# Side-chain recognition between a minibinder and PilT

The starting design is a helical minibinder of 94 residues that lays its first helix across a largely helical surface of the twitching mobility protein PilT from Hyphomicrobiales.

Target sequence: MGRRFYCDANIFIMAIEGRAEGVGAAGDLIDAAMDERCTAVTSMLTLSETLVVPLRFGQEATVQSYSSLLGGGFAGIQVRTVDAEALEAAARLRARHPRLRLPDAVHLATAQLADVGWFVTNDTRLPAVAGLRIVTPFDDMLADAIARLSGSP

Starting binder: MSYKNRKPKKQTPEMTKLQMLLHRSSYKVLKDEPELLEKLEEAEEILSYEGKTEEEKNLVREYIEEAREEAKNFGKDGEKLIEELDKLEEIVEE

A model of the two together, with the target as the first chain:
Amino acid sequence: MGRRFYCDANIFIMAIEGRAEGVGAAGDLIDAAMDERCTAVTSMLTLSETLVVPLRFGQEATVQSYSSLLGGGFAGIQVRTVDAEALEAAARLRARHPRLRLPDAVHLATAQLADVGWFVTNDTRLPAVAGLRIVTPFDDMLADAIARLSGSP
Amino acid sequence: MSYKNRKPKKQTPEMTKLQMLLHRSSYKVLKDEPELLEKLEEAEEILSYEGKTEEEKNLVREYIEEAREEAKNFGKDGEKLIEELDKLEEIVEE
């Protein structure tokens, strides 16, 4: 539980494309996952969300980075399918939270189904969801958790 | 640039790690040198395609050296960037 973190698409965007002071712990978290000091869990939806802008602007180095991170090149980055179970769970969340958009609901549902307690996102408007600790990359509690990974064993 | 007309090169996990570390280090060290940051971004784009010419390789080497020289002024943070630039330069030679 404490070494598994769900990351939505914004966390990957911040880690790959962000400036140092604008990314908080996002870069460190994805670094740790690439080094297998923790597991970053996400949805296959993240691949589509991350690729749009770099494809539009012909930024091939960026396209390749997302494809590598989300395409099975790193055991510490686990990408879960968007299957019927995830979509039904997302629908139940949206039924309870009328303003919750489908992509956010898929991410939240995927995190719940993966039993990943940490949900890392830059979106402060997400509703509270049972079983998930929703934090931003700038949250002190997250930074402390990641620092323990860097100081490990 | 003419290199964008060629086939994209599939990126390894090692290159992906390097690019993430390089981006963070270069922004930290070279934030007041936006032209150098743009040159490093172009170097990464050139390396993302197959069929690099000797002229393109030379341009990448020049950009790396410019960044390396500036990084020497930044102590430990600069040393980390130089290590990453050295690894990037090895990829040019492949």
């Amino acid at each position: 539980m404490g070494r598994r973190f769900y990351c939505d698409a914004n966390i990957f965007i911040m880690a790959i494309e962000g400036r140092a002071e604008g990314v908080g712990a996002a870069g460190d978290l994805i670094d740790a996952a690439m080094d297998e000091r923790c597991t970053a869990v996400t949805s296959m939806l993240t691949l589509s969300e991350t690729l749009v802008v770099p494809l539009r602007f012909g930024q091939e180095a960026t396209v390749q980075s997302y494809s590598s991170l989300l395409g099975g090149g790193f055991a510490g980055i686990q990408v879960r399918t968007v299957d019927a179970e995830a979509l039904e769970a997302a629908a139940r969340l949206r039924a309870r939270h009328p303003r919750l958009r489908l992509p956010d609901a898929v991410h939240l549902a995927t995190a719940q189904l993966a039993d990943v307690g940490w949900f890392v996102t830059n979106d402060t408007r997400l509703p509270a969801v049972a079983g998930l600790r929703i934090v931003t990359p700038f949250d002190d509690m997250l930074a402390d958790a990641i620092a323990r990974l860097s100081g490990s064993p | 640039m003419s290199y964008k007309n060629r086939k994209p090169k599939k990126q390894t996990p090692e290159m992906t790690k390097l690019q993430m570390l390089l981006h963070r280090s270069s922004y930290k060290v070279l934030k007041d040198e936006p032209e150098l940051l743009e040159k490093l971004e172009e170097a990464e784009e050139i390396l993302s395609y197959e069929g690099k010419t000797e002229e393109e390789k030379n341009l990448v080497r020049e950009y790396i050296e410019e960044a390396r020289e500036e990084a020497k002024n930044f102590g430990k943070d600069g040393e980390k960037l130089i290590e990453e630039l050295d690894k990037l330069e090895e990829i040019v030679e492949e």

All structures and effects described here come from computational prediction, and real binding may differ.

Along binder helix 1, Thr16 hydrogen-bonds to target Ser68, and Met20 fills a hydrophobic patch of target Ala15, Ile16, Ile30 and Met34. Binder Lys17 forms a salt bridge with target Asp35, and binder Arg24 with target Asp28 and Asp31. From helix 2, binder Glu45 hydrogen-bonds to the backbone of target Glu60 and Ala61. Each round makes swaps in the best binder so far, the parent, and is compared with it.

## 1. R24D and S48N

Together, R24D and S48N are predicted to be severely damaging. The variant cannot be placed reliably on the target. An aspartate at binder position 24 would plausibly repel target Asp28 and Asp31, which the arginine attracts, though replacing binder Ser48 beside target Glu60 may also contribute.

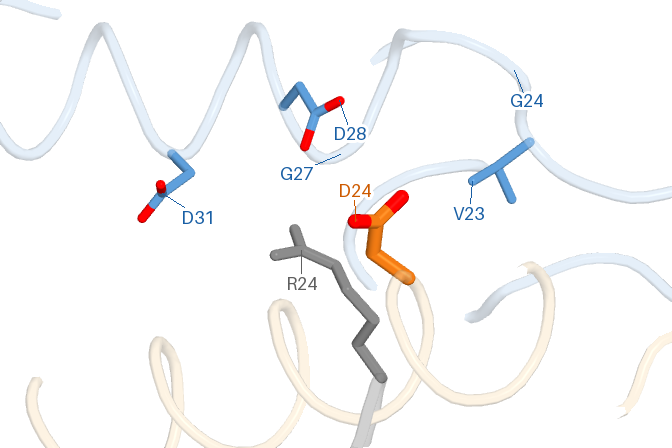
R24D near target Gly27, Asp28 and Asp31, with the old side chain gray, the new one orange and target residues blue. Here and below, any dashes link polar atoms that lie close in one sampled model; some don't hold up in repeat predictions, and the text doesn't count them.

## 2. S48A and V60I

The pair S48A and V60I is predicted to be advantageous and is carried forward. In helix 2, binder Ala48 touches target Glu60 and Ala61, where serine touches only the former, and binder His23 gains a hydrogen bond to the backbone of target Glu17. A methyl group may fit here better than a hydroxyl, but binder Ile60, away from the interface in helix 3, could also help.

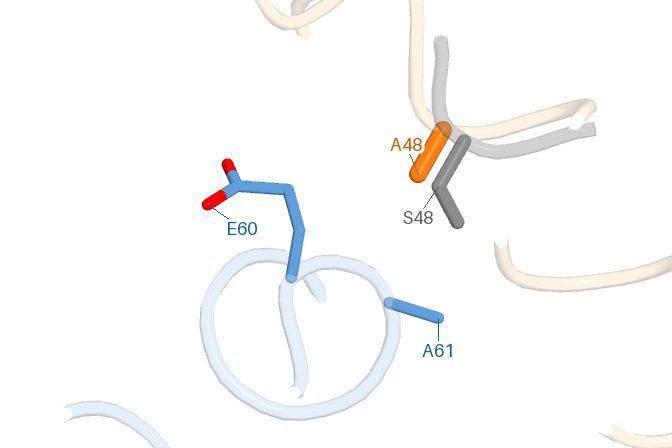
S48A beside target Glu60 and Ala61.

## 3. P13K and T16K

With P13K and T16K, the modelled interaction gets far weaker, and no dependable binding arrangement emerges. In the parent, Pro13 rests on target Gly73 and Phe74, while Thr16 nestles among target Ser65, Ser68, Leu69 and Phe74. Long, charged lysines probably suit this partly hydrophobic surface poorly.

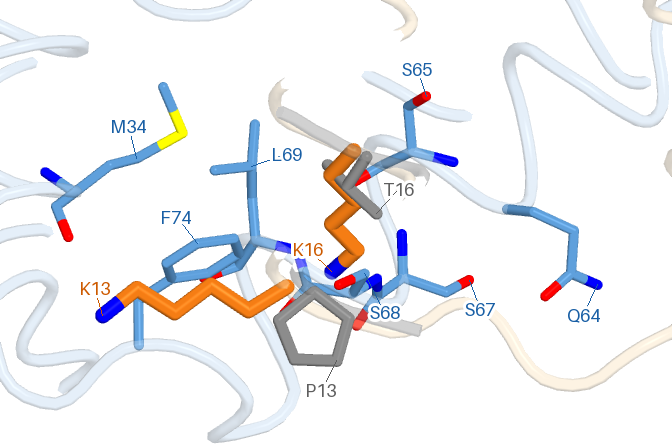
T16K and P13K, overlaid on the parent's pose, near target Ser65, Ser68, Leu69 and Phe74.

## 4. R24F and E45D

The predicted effect of R24F with E45D is negative. Binder Phe24 finds nonpolar contacts with target Ala15, Ala20 and Val23 but gives up the salt bridge to target Asp31. Binder Asp45, one methylene shorter than glutamate, loses the hydrogen bonds to the backbone of target Glu60 and Ala61. The new contacts apparently fail to repay these losses.

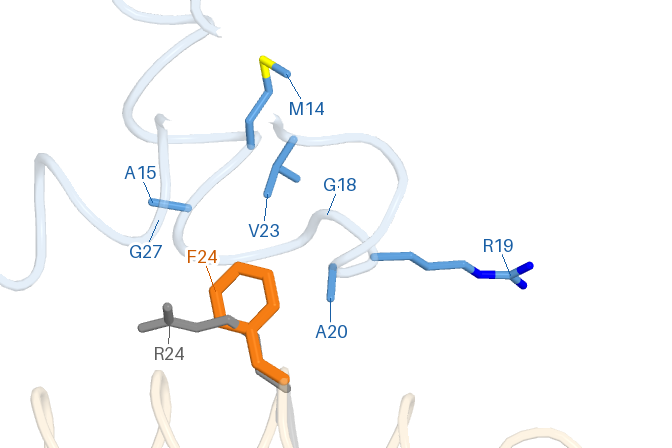
R24F among target Ala15, Ala20, Val23 and Gly27.

## 5. P8L and M20Y

Combining P8L and M20Y makes the modelled interaction weaker. Binder Leu8 keeps the loop's contact with target Glu60. Binder Tyr20 retains most of methionine's contacts and adds hydrogen bonds to target Gly27 and Asp31, yet binder Gln11 and His23 lose hydrogen bonds elsewhere. The rigid ring may disturb the helix's seating.

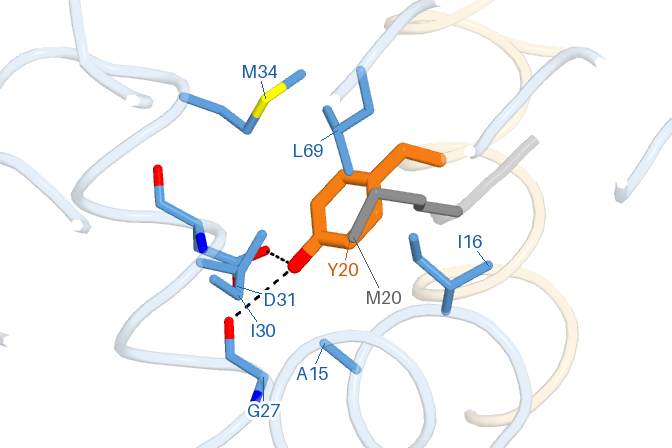
M20Y against target Ala15, Ile16, Ile30, Asp31 and Met34.

## 6. K17Y and A48E

K17Y and A48E have a strongly negative predicted effect, leaving the binder's placement uncertain. Tyrosine cannot reproduce the salt bridge from binder Lys17 to target Asp35, and binder Glu48 would bring a like charge close to target Glu60. Either could be responsible.

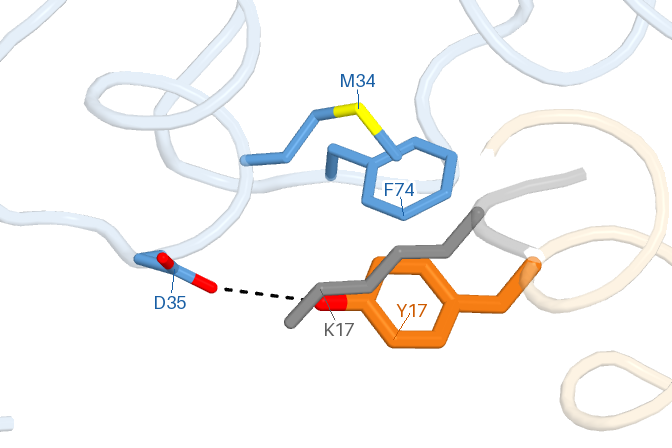
K17Y near target Met34, Asp35 and Phe74.

## 7. K10G and T16Q

Swapping in K10G and T16Q is predicted to be highly damaging. Binder Gln16 hydrogen-bonds to target Ser65 but loses threonine's hold on target Ser68 and Leu69, and binder Gln11 loses its bonds to target Gln64 and Ser65. Glutamine may be too long for the site. Binder Lys10 only grazes the target, though glycine there could loosen the loop.

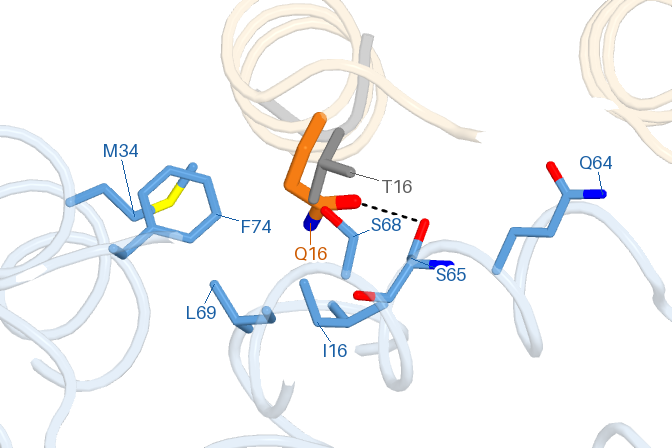
T16Q among target Ser65, Ser68, Leu69 and Phe74.

## 8. T16Q and E45Q

When T16Q is paired with E45Q, the modelled interaction gets much weaker. Binder Gln45 preserves glutamate's hydrogen bonds, but binder Gln16 leaves threonine's site for target Gln64, and the binder shifts on the target. This again casts suspicion on T16Q, without excluding a cost for the lost charge at binder position 45.

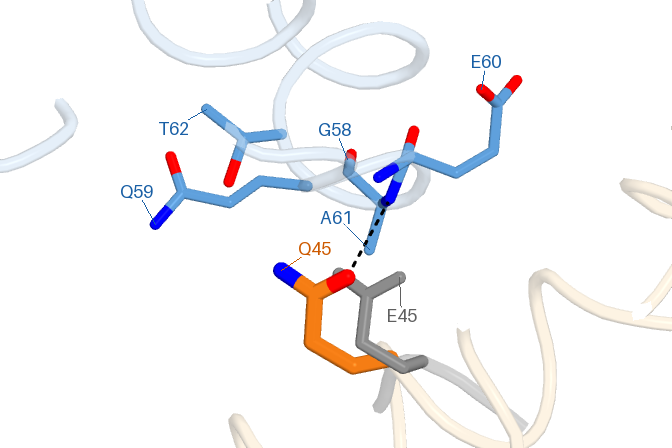
E45Q beside target Gln59, Glu60 and Ala61.

## 9. P8L and T16I

For P8L with T16I, the predicted effect is sharply negative. Binder Leu8 adds a contact with target Gln64. Binder Ile16 is branched like threonine but lacks the hydroxyl that bonds to target Ser68, and it lies against target Met34 and Phe74. Hydrophobic bulk seems a poor substitute for a small polar group here.

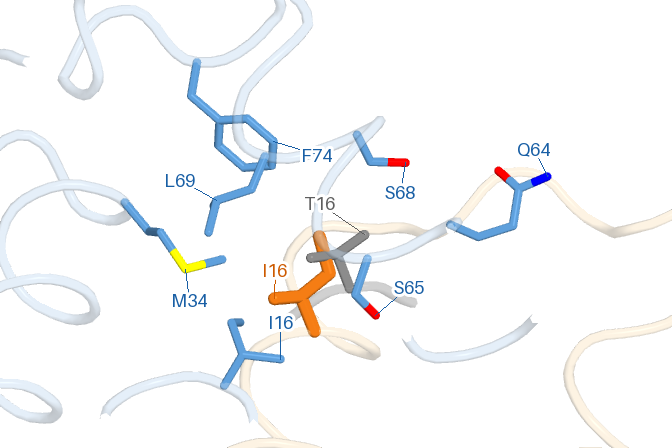
T16I near target Met34, Ser68 and Phe74.

## 10. K4P and L21R

K4P and L21R are predicted to be tolerated, with little net change, so the parent stays. Binder Arg21 forms salt bridges with target Asp31 and Asp35, where leucine hardly makes contact. Binder Pro4 loses lysine's hydrogen bond to the backbone of target Gly58, and binder His23 also loses hydrogen bonds. Gains and losses may cancel.

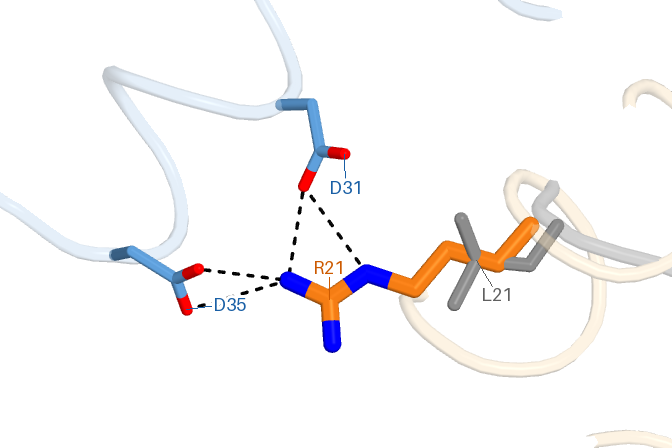
L21R beside target Asp31 and Asp35.

## 11. E45V and Y49F

E45V and Y49F leave the modelled interaction far weaker. Binder Phe49 keeps tyrosine's contact with target Glu60, whereas the side chain of binder Val45 cannot hydrogen-bond to the backbone of target Glu60 and Ala61. These residues begin a helix, where exposed amide groups typically welcome a carboxylate, so E45V is the likelier cause.

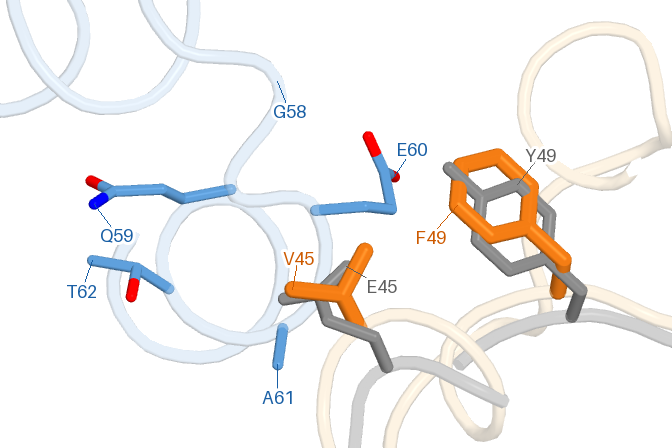
E45V and Y49F along target Gly58 to Thr62.

## 12. K17A and E45D

The swaps K17A and E45D are predicted to be very damaging. Binder Ala17 has no charge to offer target Asp35, and binder Asp45 again falls short of the target backbone. Shortening both side chains appears to release anchors on both contacting helices.

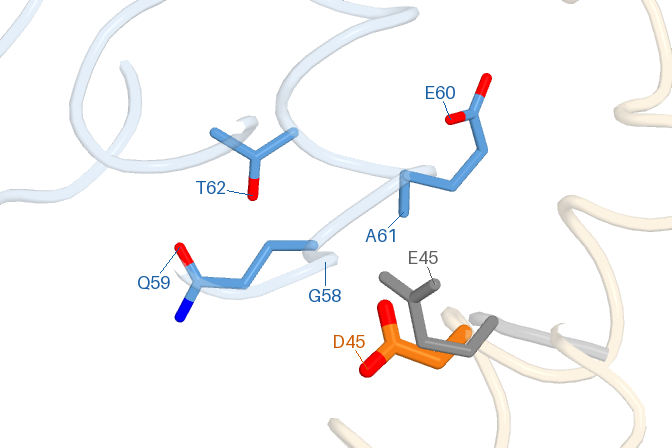
E45D near target Gln59, Glu60 and Ala61.

## 13. K17N and Y49R

With K17N and Y49R, the predicted effect is large and negative. Binder Asn17 still touches target Met34 but loses the salt bridge to target Asp35. Binder Arg49 gains a hydrogen bond to the backbone of target Gly58 as binder Lys4 loses its own. The missing salt bridge is a plausible cause, consistent with rounds 6 and 12.

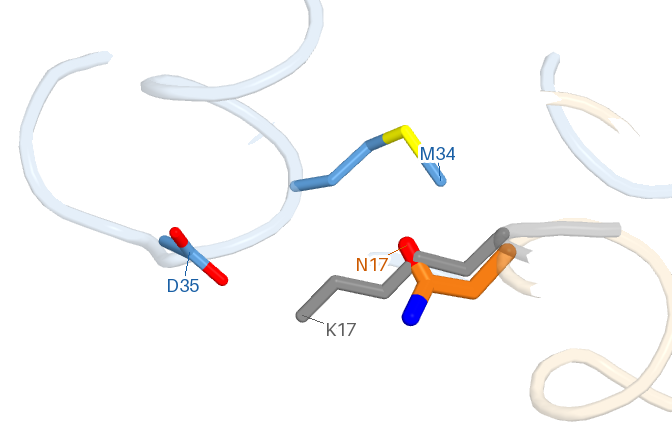
K17N beside target Met34 and Asp35.

## 14. K31P and K52A

K31P and K52A make the modelled interaction stronger, and this variant becomes the parent. Both binder positions lie in loops and have no lasting contact with the target before or after, while binder Met20 loses touch with target Leu69. The contacts do not explain the gain.

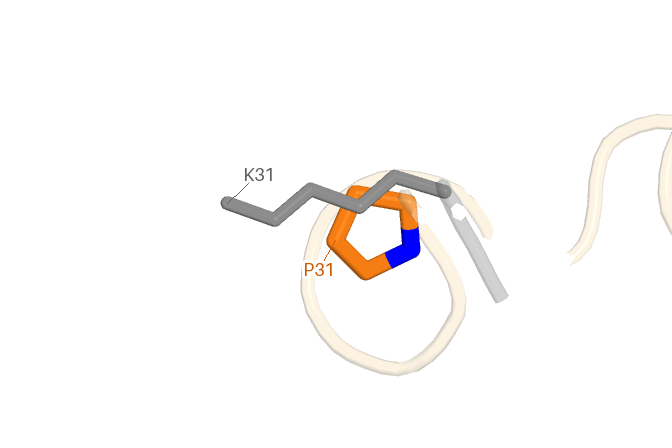
K31P, with no target residue near enough to draw.

## 15. Q19L and L21K

The predicted effect of Q19L with L21K is positive, and both swaps pass into the parent. In helix 1, binder Leu19 gives up glutamine's hydrogen bond to target Ser65, and binder Lys21 finds no stable partner. The benefit may be indirect: binder Gln11 gains a hydrogen bond to the backbone of target Ala61, and binder Lys17 now touches target Phe74.

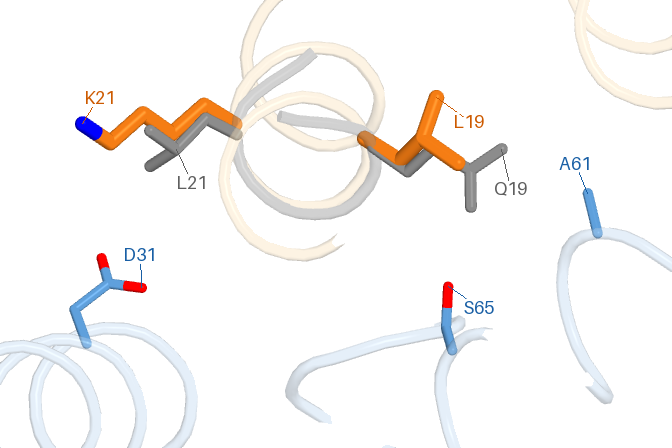
Q19L and L21K with target Asp31, Ala61 and Ser65.

## 16. Q11T and E45Y

Introducing Q11T and E45Y is predicted to be severely damaging. Binder Thr11 still touches target Gln64 but loses the hydrogen bonds to target Ala61 and Ser65. Binder Tyr45 merely brushes target Thr62, abandoning glutamate's bonds to the target backbone. Both replacements are polar, which suggests that length and shape also matter.

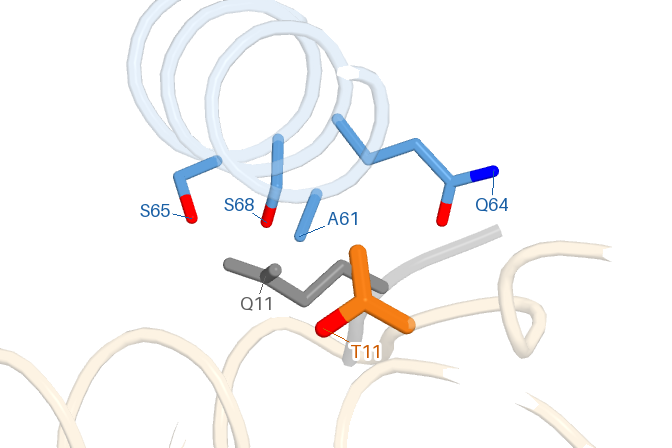
Q11T near target Ala61, Gln64 and Ser65.

## 17. P8M and L19Y

After P8M and L19Y, the modelled interaction gets weaker. Binder Met8 touches target Glu60 as proline does, and binder Tyr19 skims target Ser65 as leucine does, so their own contacts explain little. Contacts of binder His23 and Ala48 rearrange, perhaps through a looser loop or the added ring.

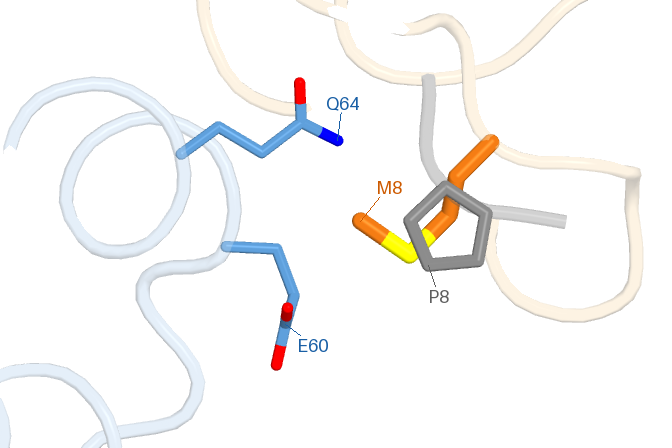
P8M beside target Glu60 and Gln64.

## 18. Q11I and R24N

Q11I and R24N have a strongly negative predicted effect. Binder Ile11 cannot make glutamine's hydrogen bonds to target Ala61 and Ser65. Binder Asn24 hydrogen-bonds to target Asp28 and Asp31, but a neutral amide is probably a poorer partner for them than arginine. A new salt bridge from binder Lys21 to target Asp35 does not appear to compensate.

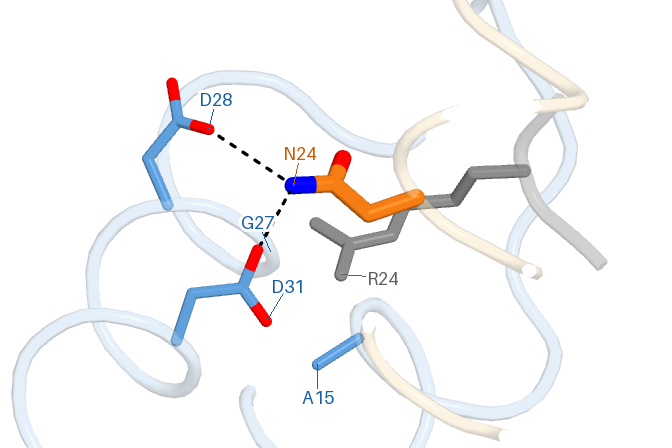
R24N near target Gly27, Asp28 and Asp31.

## The resulting design and what PilT asks of a binder

The best design comes from round 15 and carries Q19L, L21K, K31P, S48A, K52A and V60I. Its modelled interaction is far stronger than the starting design's, and its interface is predicted with confidence.

Final binder: MSYKNRKPKKQTPEMTKLLMKLHRSSYKVLPDEPELLEKLEEAEEILAYEGATEEEKNLIREYIEEAREEAKNFGKDGEKLIEELDKLEEIVEE

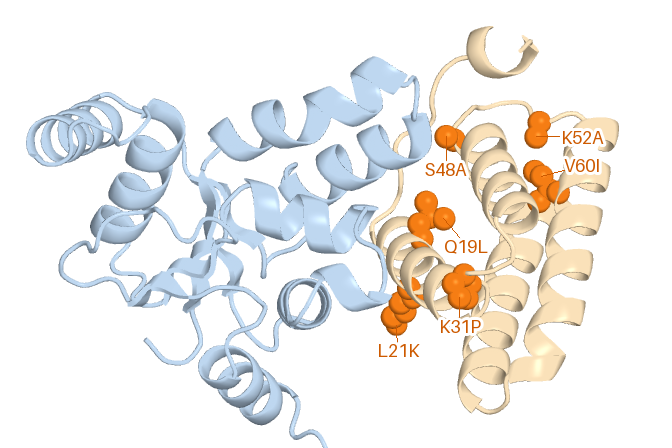
The final complex, with the target pale blue, the binder pale orange and side chains that differ from the start as orange spheres.

The predicted gains come from the rim of the interface or beyond it. Because every swap has a companion, preferences at single positions remain inferences.

On binder helix 1, the predictions favor a small hydroxyl-bearing Thr16 for target Ser68, a flexible nonpolar Met20 for the hydrophobic patch, and positive Lys17 and Arg24 for target Asp35 and Asp31. Against the target helix beginning at Glu60, they favor binder Glu45 and Gln11, long enough to make their hydrogen bonds, along with a compact Ala48 and a rigid Pro8.

They disfavor enlarging binder Thr16, putting a ring in place of Met20, removing the charge of Lys17 or Arg24, and replacing Gln11 or Glu45 with side chains that lack their reach and hydrogen-bonding geometry.